# Side-chain edits in a minibinder against a Roadblock/LAMTOR2 domain

A methionine sits in a serine-rich loop of this target, a Roadblock/LAMTOR2 domain-containing protein from Myxococcota. Beside the loop runs a helix bearing both nonpolar and charged side chains. The binder is a helical miniprotein of 65 residues.

Target sequence: MNLKVVNQLLAEVEDGLMGGLAASDVFSKSSGMSVAGIRSSPKACALFNILCERIMETIKKSGLPVPDYLNETMLRLGDEGVVMIVVVDLTDKYRWGMAVDCSKAQLGILVSVVLPDIKPRLREALR

Starting binder: SPSIAIRVYESGKMPDLEDLTSEHTKEFTEEAGIEDPEEIAALRAHAREVAAAIILIFFGKDVSN

The predicted pose of the binder on its target:
């Protein structure tokens, strides 16, 4: 694990979002404790673990003919548009959560450019 | 296996804050391979914040000081 590189990659996300990254954490799936973050939020990490696991449990119990794993979540909150994003299986041990102010950041650029570039590099740094 | 948060929720019982903090500290340090007692002690403050958040979210009680 190279936490210097992890922190550099989170700074690249912040730069790519033009000040729209309100918070981000890379955190343990098992404990919810953060290994790296920008404006780190223990409450957000705990919440993300709870939400991811409850969403997965609910989908599994529904009997719907959909894949039985959760890859990413995106939750639009409020009228002004804060989006909470969780990469559920960043690695076998870690998740990646962020809160994005959509009045400053373009969600399309985040989803189509920033995340695809950063995800594999972040996975490598967490090995 | 489910996270500590889900195990607490499914138990239906509000845990003691310091016990939950110790559980978070132990699970994280074992997962990360952290054995240095000084580093473990520093992580406990973070673990306490996470534990307090779980109690607040599931039981509505603010136990942070």
């Amino acid at each position: 694990m190279n936490l210097k590189v992890v922190n550099q990659l989170l700074a690249e996300v912040e730069d790519g979002l033009m000040g729209g990254l309100a918070a981000s954490d890379v955190f343990s799936k098992s404990s919810g404790m953060s290994v790296a973050g920008i404006r780190s939020s223990p409450k957000a990490c705990a919440l993300f673990n709870i939400l991811c696991e409850r969403i997965m449990e609910t989908i599994k119990k529904s009997g719907l003919p959909v894949p039985d794993y959760l890859n990413e979540t995106m939750l639009r909150l409020g009228d002004e548009g804060v989006v909470m994003i969780v990469v559920v299986d960043l690695t076998d041990k870690y998740r990646w959560g962020m809160a994005v102010d959509c009045s400053k950041a373009q969600l399309g650029i985040l989803v189509s450019v920033v995340l695809p570039d950063i995800k594999p590099r972040l996975r490598e740094a967490l090995r | 296996s489910p996270s500590i948060a889900i195990r607490v929720y499914e138990s239906g019982k509000m845990p003691d804050l310091e016990d939950l903090t110790s559980e978070h500290t132990k699970e994280f340090t074992e997962e990360a391979g952290i054995e240095d007692p000084e580093e473990i002690a520093a992580l406990r403050a973070h673990a306490r914040e996470v534990a307090a958040a779980i109690i607040l979210i599931f039981f509505g009680k603010d136990v942070s000081n």

All structures and outcomes here are computed, and none has been checked by experiment. Each candidate edits the current lead, meaning the best binder so far.

## First helix and central contacts

The first candidate changes Ile6 to Met, and predicted affinity is much higher. The starting binder cannot be placed reliably, whereas Met6, in the first helix, lies against target Glu53 and Arg54. A longer, flexible side chain plausibly suits the carbon stems of these charged residues. Met6 is carried forward.

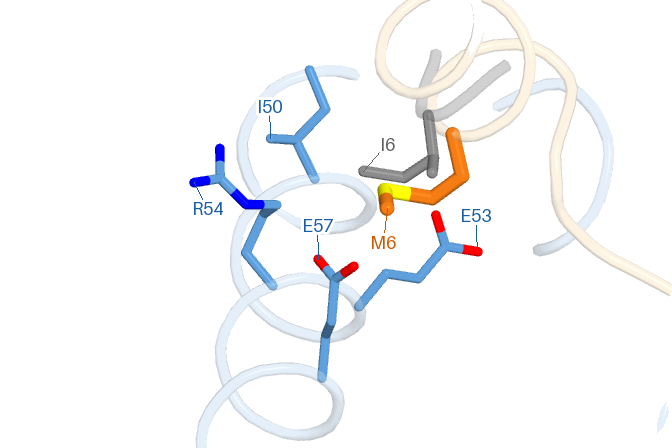
Ile6 to Met, with the old side chain gray, the new one orange, and target Ile50, Glu53, Arg54 and Glu57 blue. The close-ups each come from a single predicted structure, whose polar contacts are dashed; the discussion ignores those that don't recur across predictions.

Combining His24 to Tyr with His46 to Gln is predicted to be strongly deleterious. In the current lead, His24 meets target Ser31, and His46 meets target Met33, Ser34 and Pro42. The candidate has no dependable binding geometry, so neither edit can be singled out, and both are dropped.

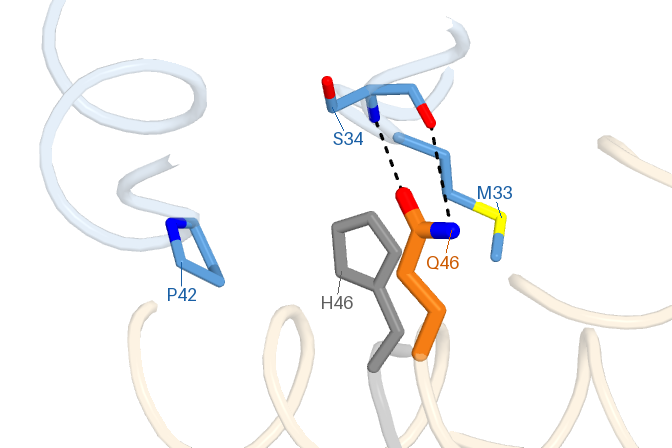
His46 to Gln beside target Met33, Ser34 and Pro42.

Glu27 to Asp with Ile54 to Val raises predicted affinity. The shorter Asp27 keeps the hydrogen bond to target Ser30 but no longer rests against it. Ile54 grazes target Ala46 and Ile50, and Val54 only Ala46. Elsewhere, the binder's Ser3 backbone gains a hydrogen bond to target Glu53, while binder Glu31 and Val50 reach target Lys93 and Met33, respectively. The smaller pair may let the binder settle closer, and both edits stay.

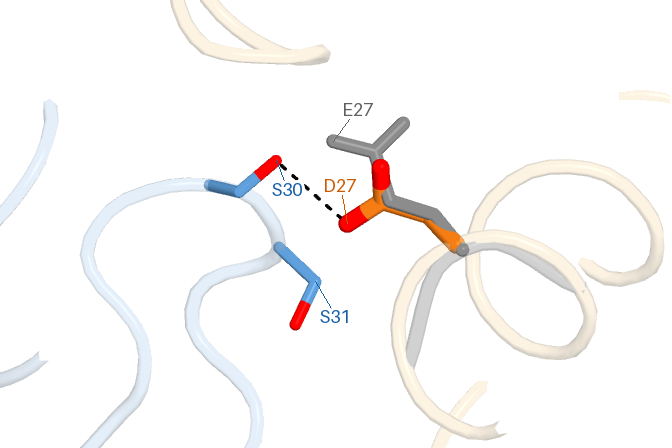
Glu27 to Asp beside target Ser30 and Ser31.

With Glu49 to Tyr, predicted affinity is far lower. Glu49, in the third helix, leans on target Pro42, and with tyrosine the binder finds no convincing position. The ring may be too bulky there, and Glu49 remains.

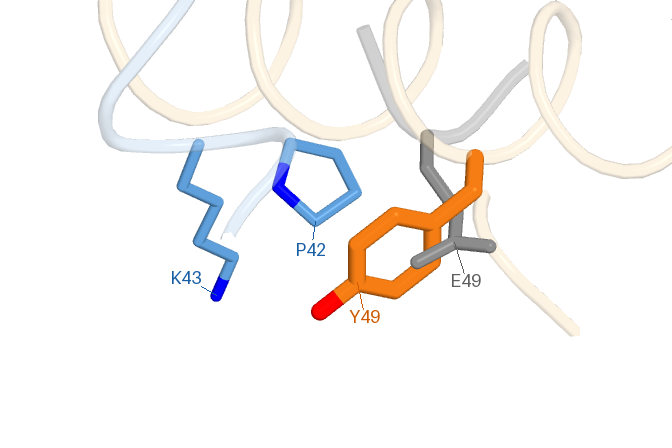
Glu49 to Tyr near target Pro42 and Lys43.

## Around target Met33 and Ile50

Leu43 to Met plus Ala47 to Phe sharply lowers predicted affinity. Ala47 sits against target Met33, which Leu43 only brushes, and the edited binder has no reliable placement. Phenylalanine could crowd the methionine, though this pair cannot establish that. Neither edit is kept.

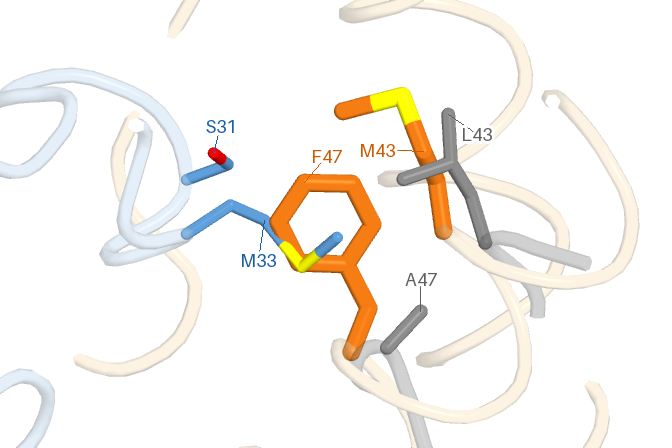
Leu43 to Met and Ala47 to Phe, overlaid on the earlier design's pose, with target Ser31 and Met33.

Phe28 to Val together with Ala32 to Trp is predicted to be beneficial. In the second helix, Val28 keeps the contact with target Met33 but gives up Val35. Ala32 has no consistent partner, whereas Trp32 covers target Met33, Ser34 and Val35 and hydrogen-bonds to Tyr94. Binder Glu31 loses target Lys93. Shrinking one side chain may make room for the large indole a helical turn away, and both edits enter the current lead.

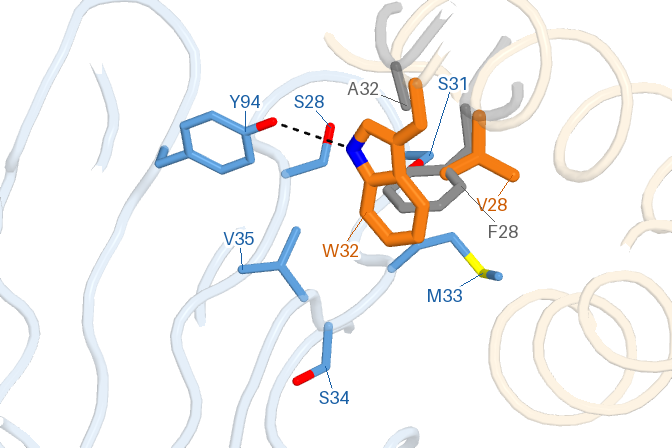
Phe28 to Val and Ala32 to Trp with target Met33, Ser34, Val35 and Tyr94.

Leu43 to Ala gives much lower predicted affinity and is discarded. Leu43 only skims target Met33, so its contacts do not explain why the binder's placement becomes uncertain. It may support the binder's own fold.

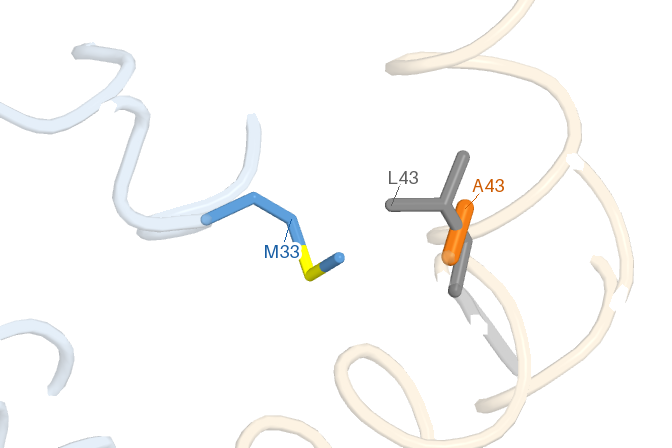
Leu43 to Ala near target Met33.

For Phe58 to Leu, predicted affinity is higher. Both side chains rest on target Ile50, and binder Met6 now also reaches target Glu57. The smaller aliphatic group may seat the binder better against the target helix. This candidate becomes the current lead.

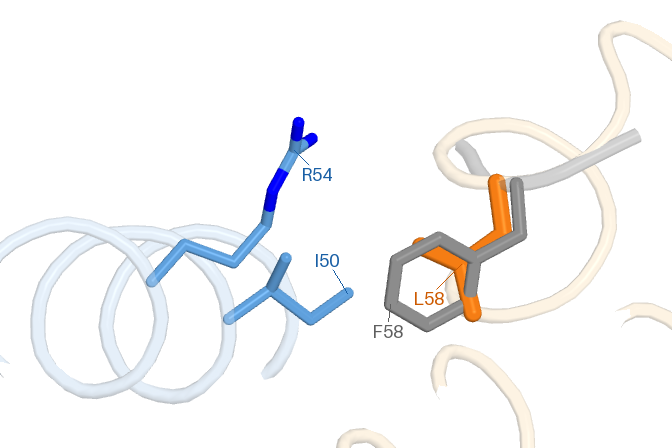
Phe58 to Leu with target Ile50 and Arg54.

## The patch at target Val35 and Tyr94

Pairing Trp32 to Gln with Leu43 to Ala is predicted to be highly deleterious. Gln32 replaces the broad indole contact and its hydrogen bond with glancing touches on target Val35 and Tyr94. Ala43, like leucine, grazes target Met33, and binder Val50 loses target Gly32. Both edits may contribute, and neither is retained.

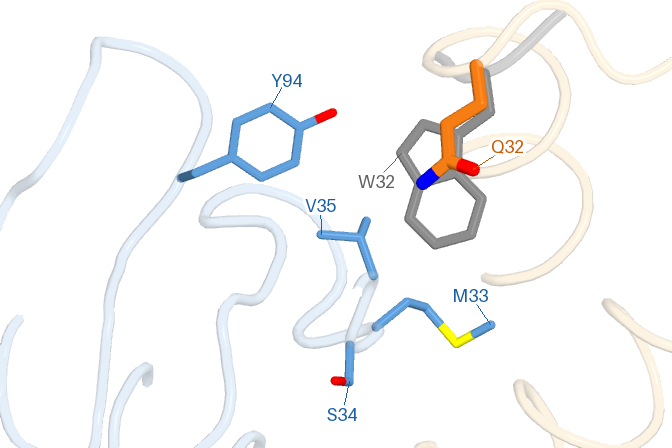
Trp32 to Gln against target Met33, Ser34, Val35 and Tyr94.

Trp32 to Asp makes predicted affinity far lower. Asp32 holds no lasting contact, probably because a short, charged group cannot cover this partly nonpolar patch. Binder Glu31 trades a hydrogen bond with target Ser28 for a salt bridge with Lys93, while binder Met6 and Val50 lose target Glu57 and Gly32. Tryptophan stays.

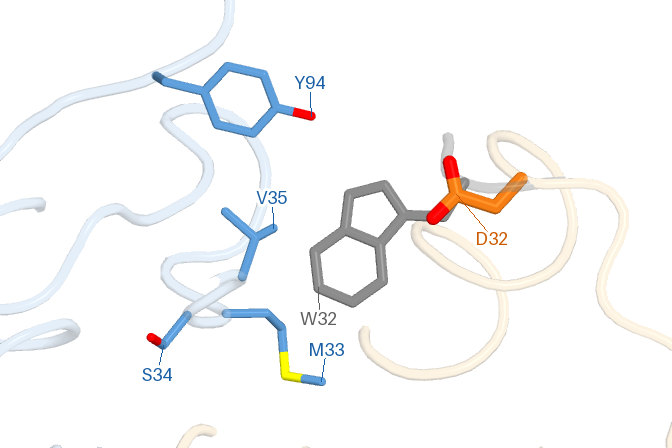
Trp32 to Asp with target Met33, Ser34, Val35 and Tyr94.

On its own, Trp32 to Gln lowers predicted affinity. Glutamine again scarcely reaches target Val35 and Tyr94, suggesting that a hydrogen-bonding group cannot replace the ring's surface. The penalty is smaller than with Ala43 alongside, consistent with a separate cost for losing Leu43. The current lead stands.

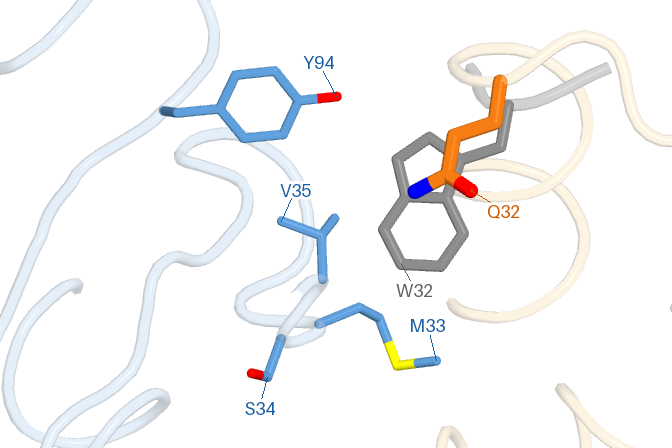
Trp32 to Gln near target Met33, Ser34, Val35 and Tyr94.

## The binder's N-terminus and the serine loop

Pro2 to His with His46 to Phe is predicted to be deleterious. His2 loses proline's faint contact with target Glu53, while Phe46 keeps histidine's partners, target Met33, Ser34 and Pro42. The backbone hydrogen bond from binder Ser3 to Glu53 disappears, as does the Met6 contact with target Glu57. A shifted N-terminus could be responsible, but the edits are not separated, and both are dropped.

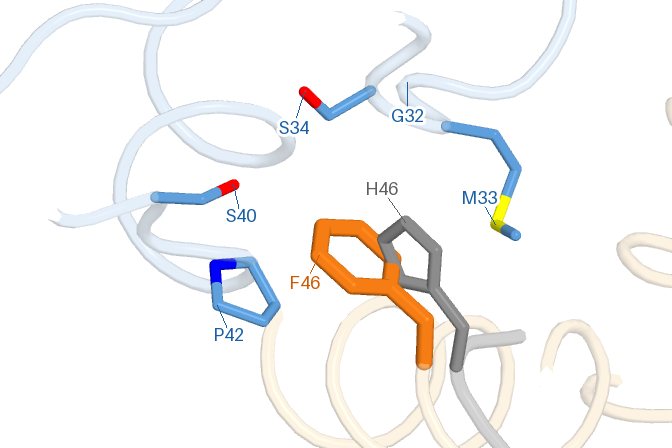
His46 to Phe beside target Met33, Ser34 and Pro42.

Predicted affinity is lower with Asp27 to Ser. Aspartate hydrogen-bonds to target Ser30, whereas serine only brushes Ser30 and Ser31. The carboxylate probably offers better reach and a stronger acceptor, and Asp27 is retained.

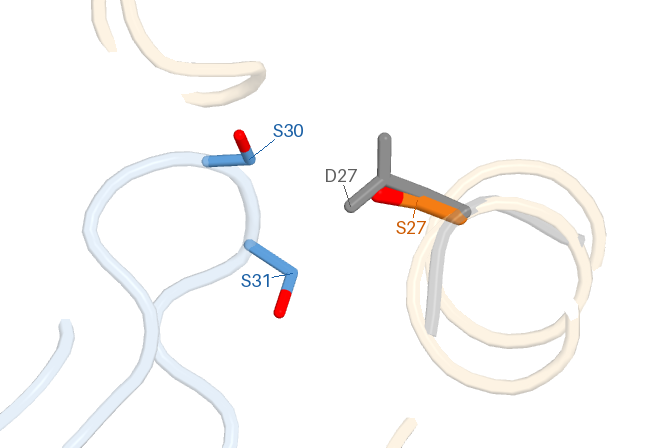
Asp27 to Ser beside target Ser30 and Ser31.

Ser3 to Lys plus Trp32 to Met brings a large fall in predicted affinity. Ser3 hydrogen-bonds to target Glu53 through both backbone and side chain, while Lys3, despite its complementary charge, merely grazes target Ser30. Met32 leaves the tryptophan's patch for target Met1, and first-helix contacts rearrange. With both sites disturbed, the cost cannot be apportioned, and the candidate is set aside.

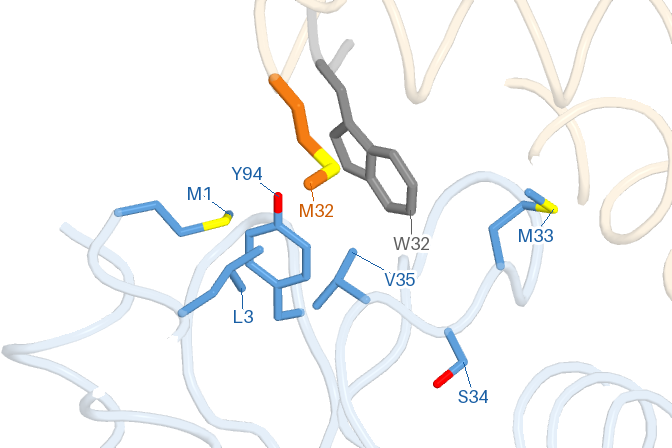
Trp32 to Met with target Met1, Met33, Val35 and Tyr94.

## Along the target helix

Trimming Ile57 to Val lowers predicted affinity. Isoleucine spans target Ala46, Leu47 and Ile50, but valine reaches only Leu47. New contacts elsewhere, including binder Leu56 on target Lys43, apparently do not repay the lost nonpolar coverage. Ile57 stays.

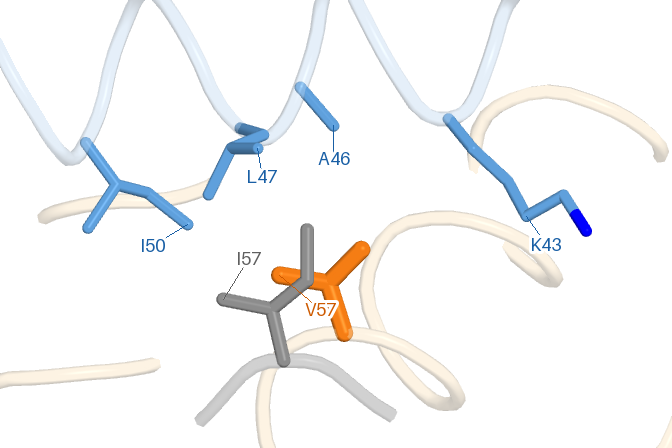
Ile57 to Val facing target Lys43, Ala46, Leu47 and Ile50.

Glu49 to Val is predicted to be strongly deleterious and is not kept. Valine still meets target Pro42, although neighboring binder Val50 loses target Gly32 and Pro42. Since tyrosine also fares badly, bulk alone is an unlikely explanation. Glutamate's charge or its greater helix propensity may matter.

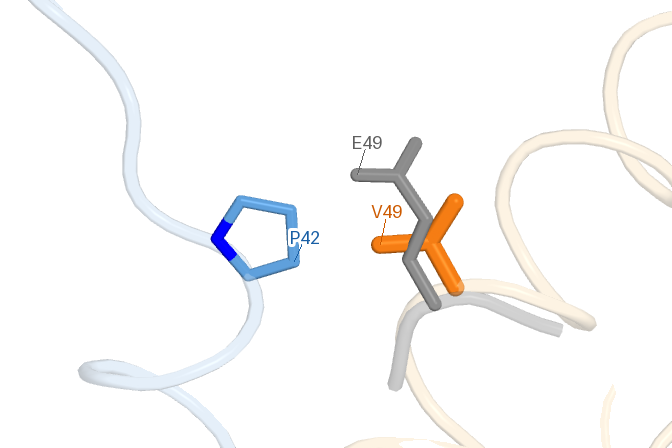
Glu49 to Val beside target Pro42.

His46 to Gln alone is predicted to be roughly neutral. Gln46 keeps target Met33, gives up Pro42 and hydrogen-bonds to the Ser34 backbone, perhaps an even trade. This points toward Tyr24 as the problem in the earlier pair, although the surrounding binder has since changed. The current lead keeps His46.

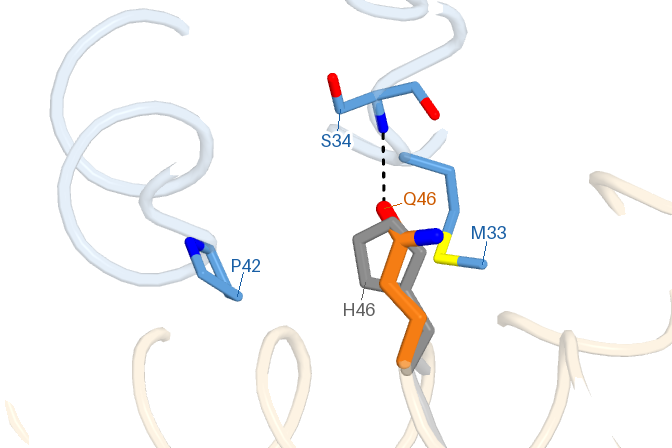
His46 to Gln with target Met33, Ser34 and Pro42.

With Ala47 to Ile and Val50 to Ser, predicted affinity is much lower. Both original residues touch target Met33, and Val50 also meets Gly32 and Pro42. The candidate cannot be positioned with confidence. Crowding at 47 and lost nonpolar surface at 50 are both plausible causes, and neither edit is adopted.

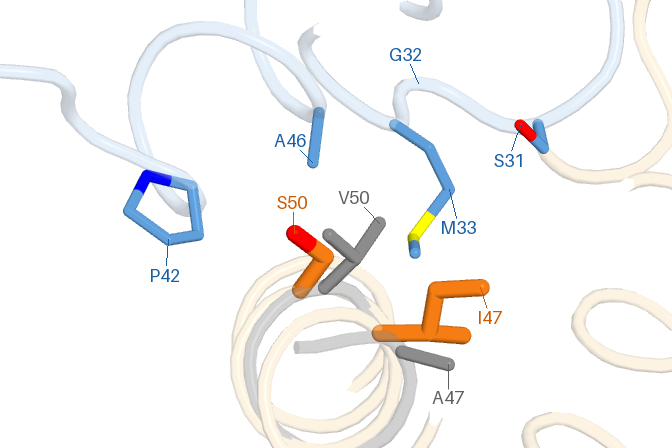
Ala47 to Ile and Val50 to Ser, overlaid on the earlier design's pose, with target Gly32, Met33 and Pro42.

Ser3 to Gln with Met6 to Gln reduces predicted affinity. Gln3 lies against target Lys29 and Ser30 without serine's hydrogen bonds to Glu53, and Gln6 loses methionine's hold on target Glu53, Arg54 and Glu57. Binder Tyr9 also loses its hydrogen bond to Arg54. New backbone hydrogen bonds to Ser30 seem not to compensate, and the pair is dropped.

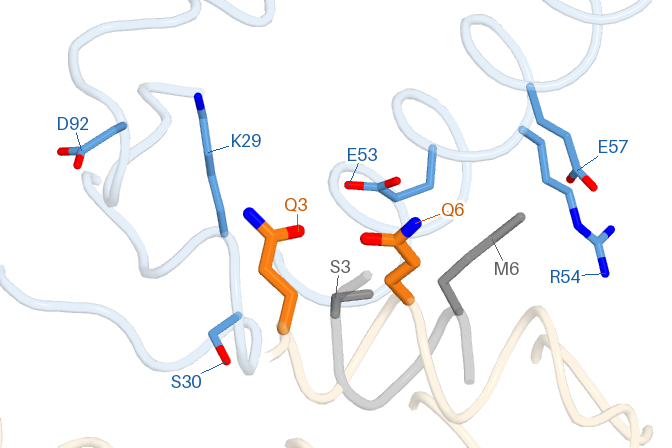
Ser3 to Gln and Met6 to Gln with target Lys29, Ser30, Glu53, Arg54 and Glu57.

## The whole interface

The best design of the series carries Met6, Asp27, Val28, Trp32, Val54 and Leu58, and its predicted affinity is far higher than the starting binder's.

Final binder: SPSIAMRVYESGKMPDLEDLTSEHTKDVTEEWGIEDPEEIAALRAHAREVAAAVILILFGKDVSN

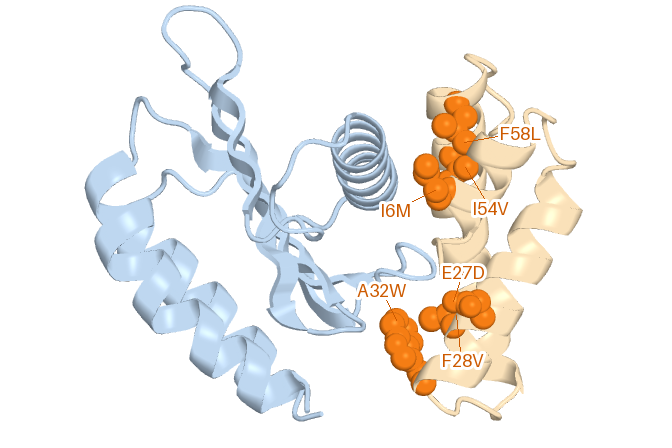
The final complex, with the target pale blue, the binder pale orange, and side chains that differ from the start as orange spheres.

The predictions favor a binder that surrounds target Met33 with Val28, Trp32, Ala47 and Val50, with the tryptophan extending to target Val35 and Tyr94. Binder position 46 accepts histidine or glutamine. Along the target helix, they favor nonpolar side chains of the right length: Met6, Ile57 and Leu58. The preferred polar contacts are binder Ser3 to target Glu53, His24 to the target Ser31 backbone, and Asp27 to target Ser30.

They disfavor replacing binder Trp32 with Gln or Asp, shortening Asp27, Leu43 or Ile57, and exchanging Glu49 for Tyr or Val. Bulk at binder position 47 also looks unfavorable, though that evidence comes only from paired edits.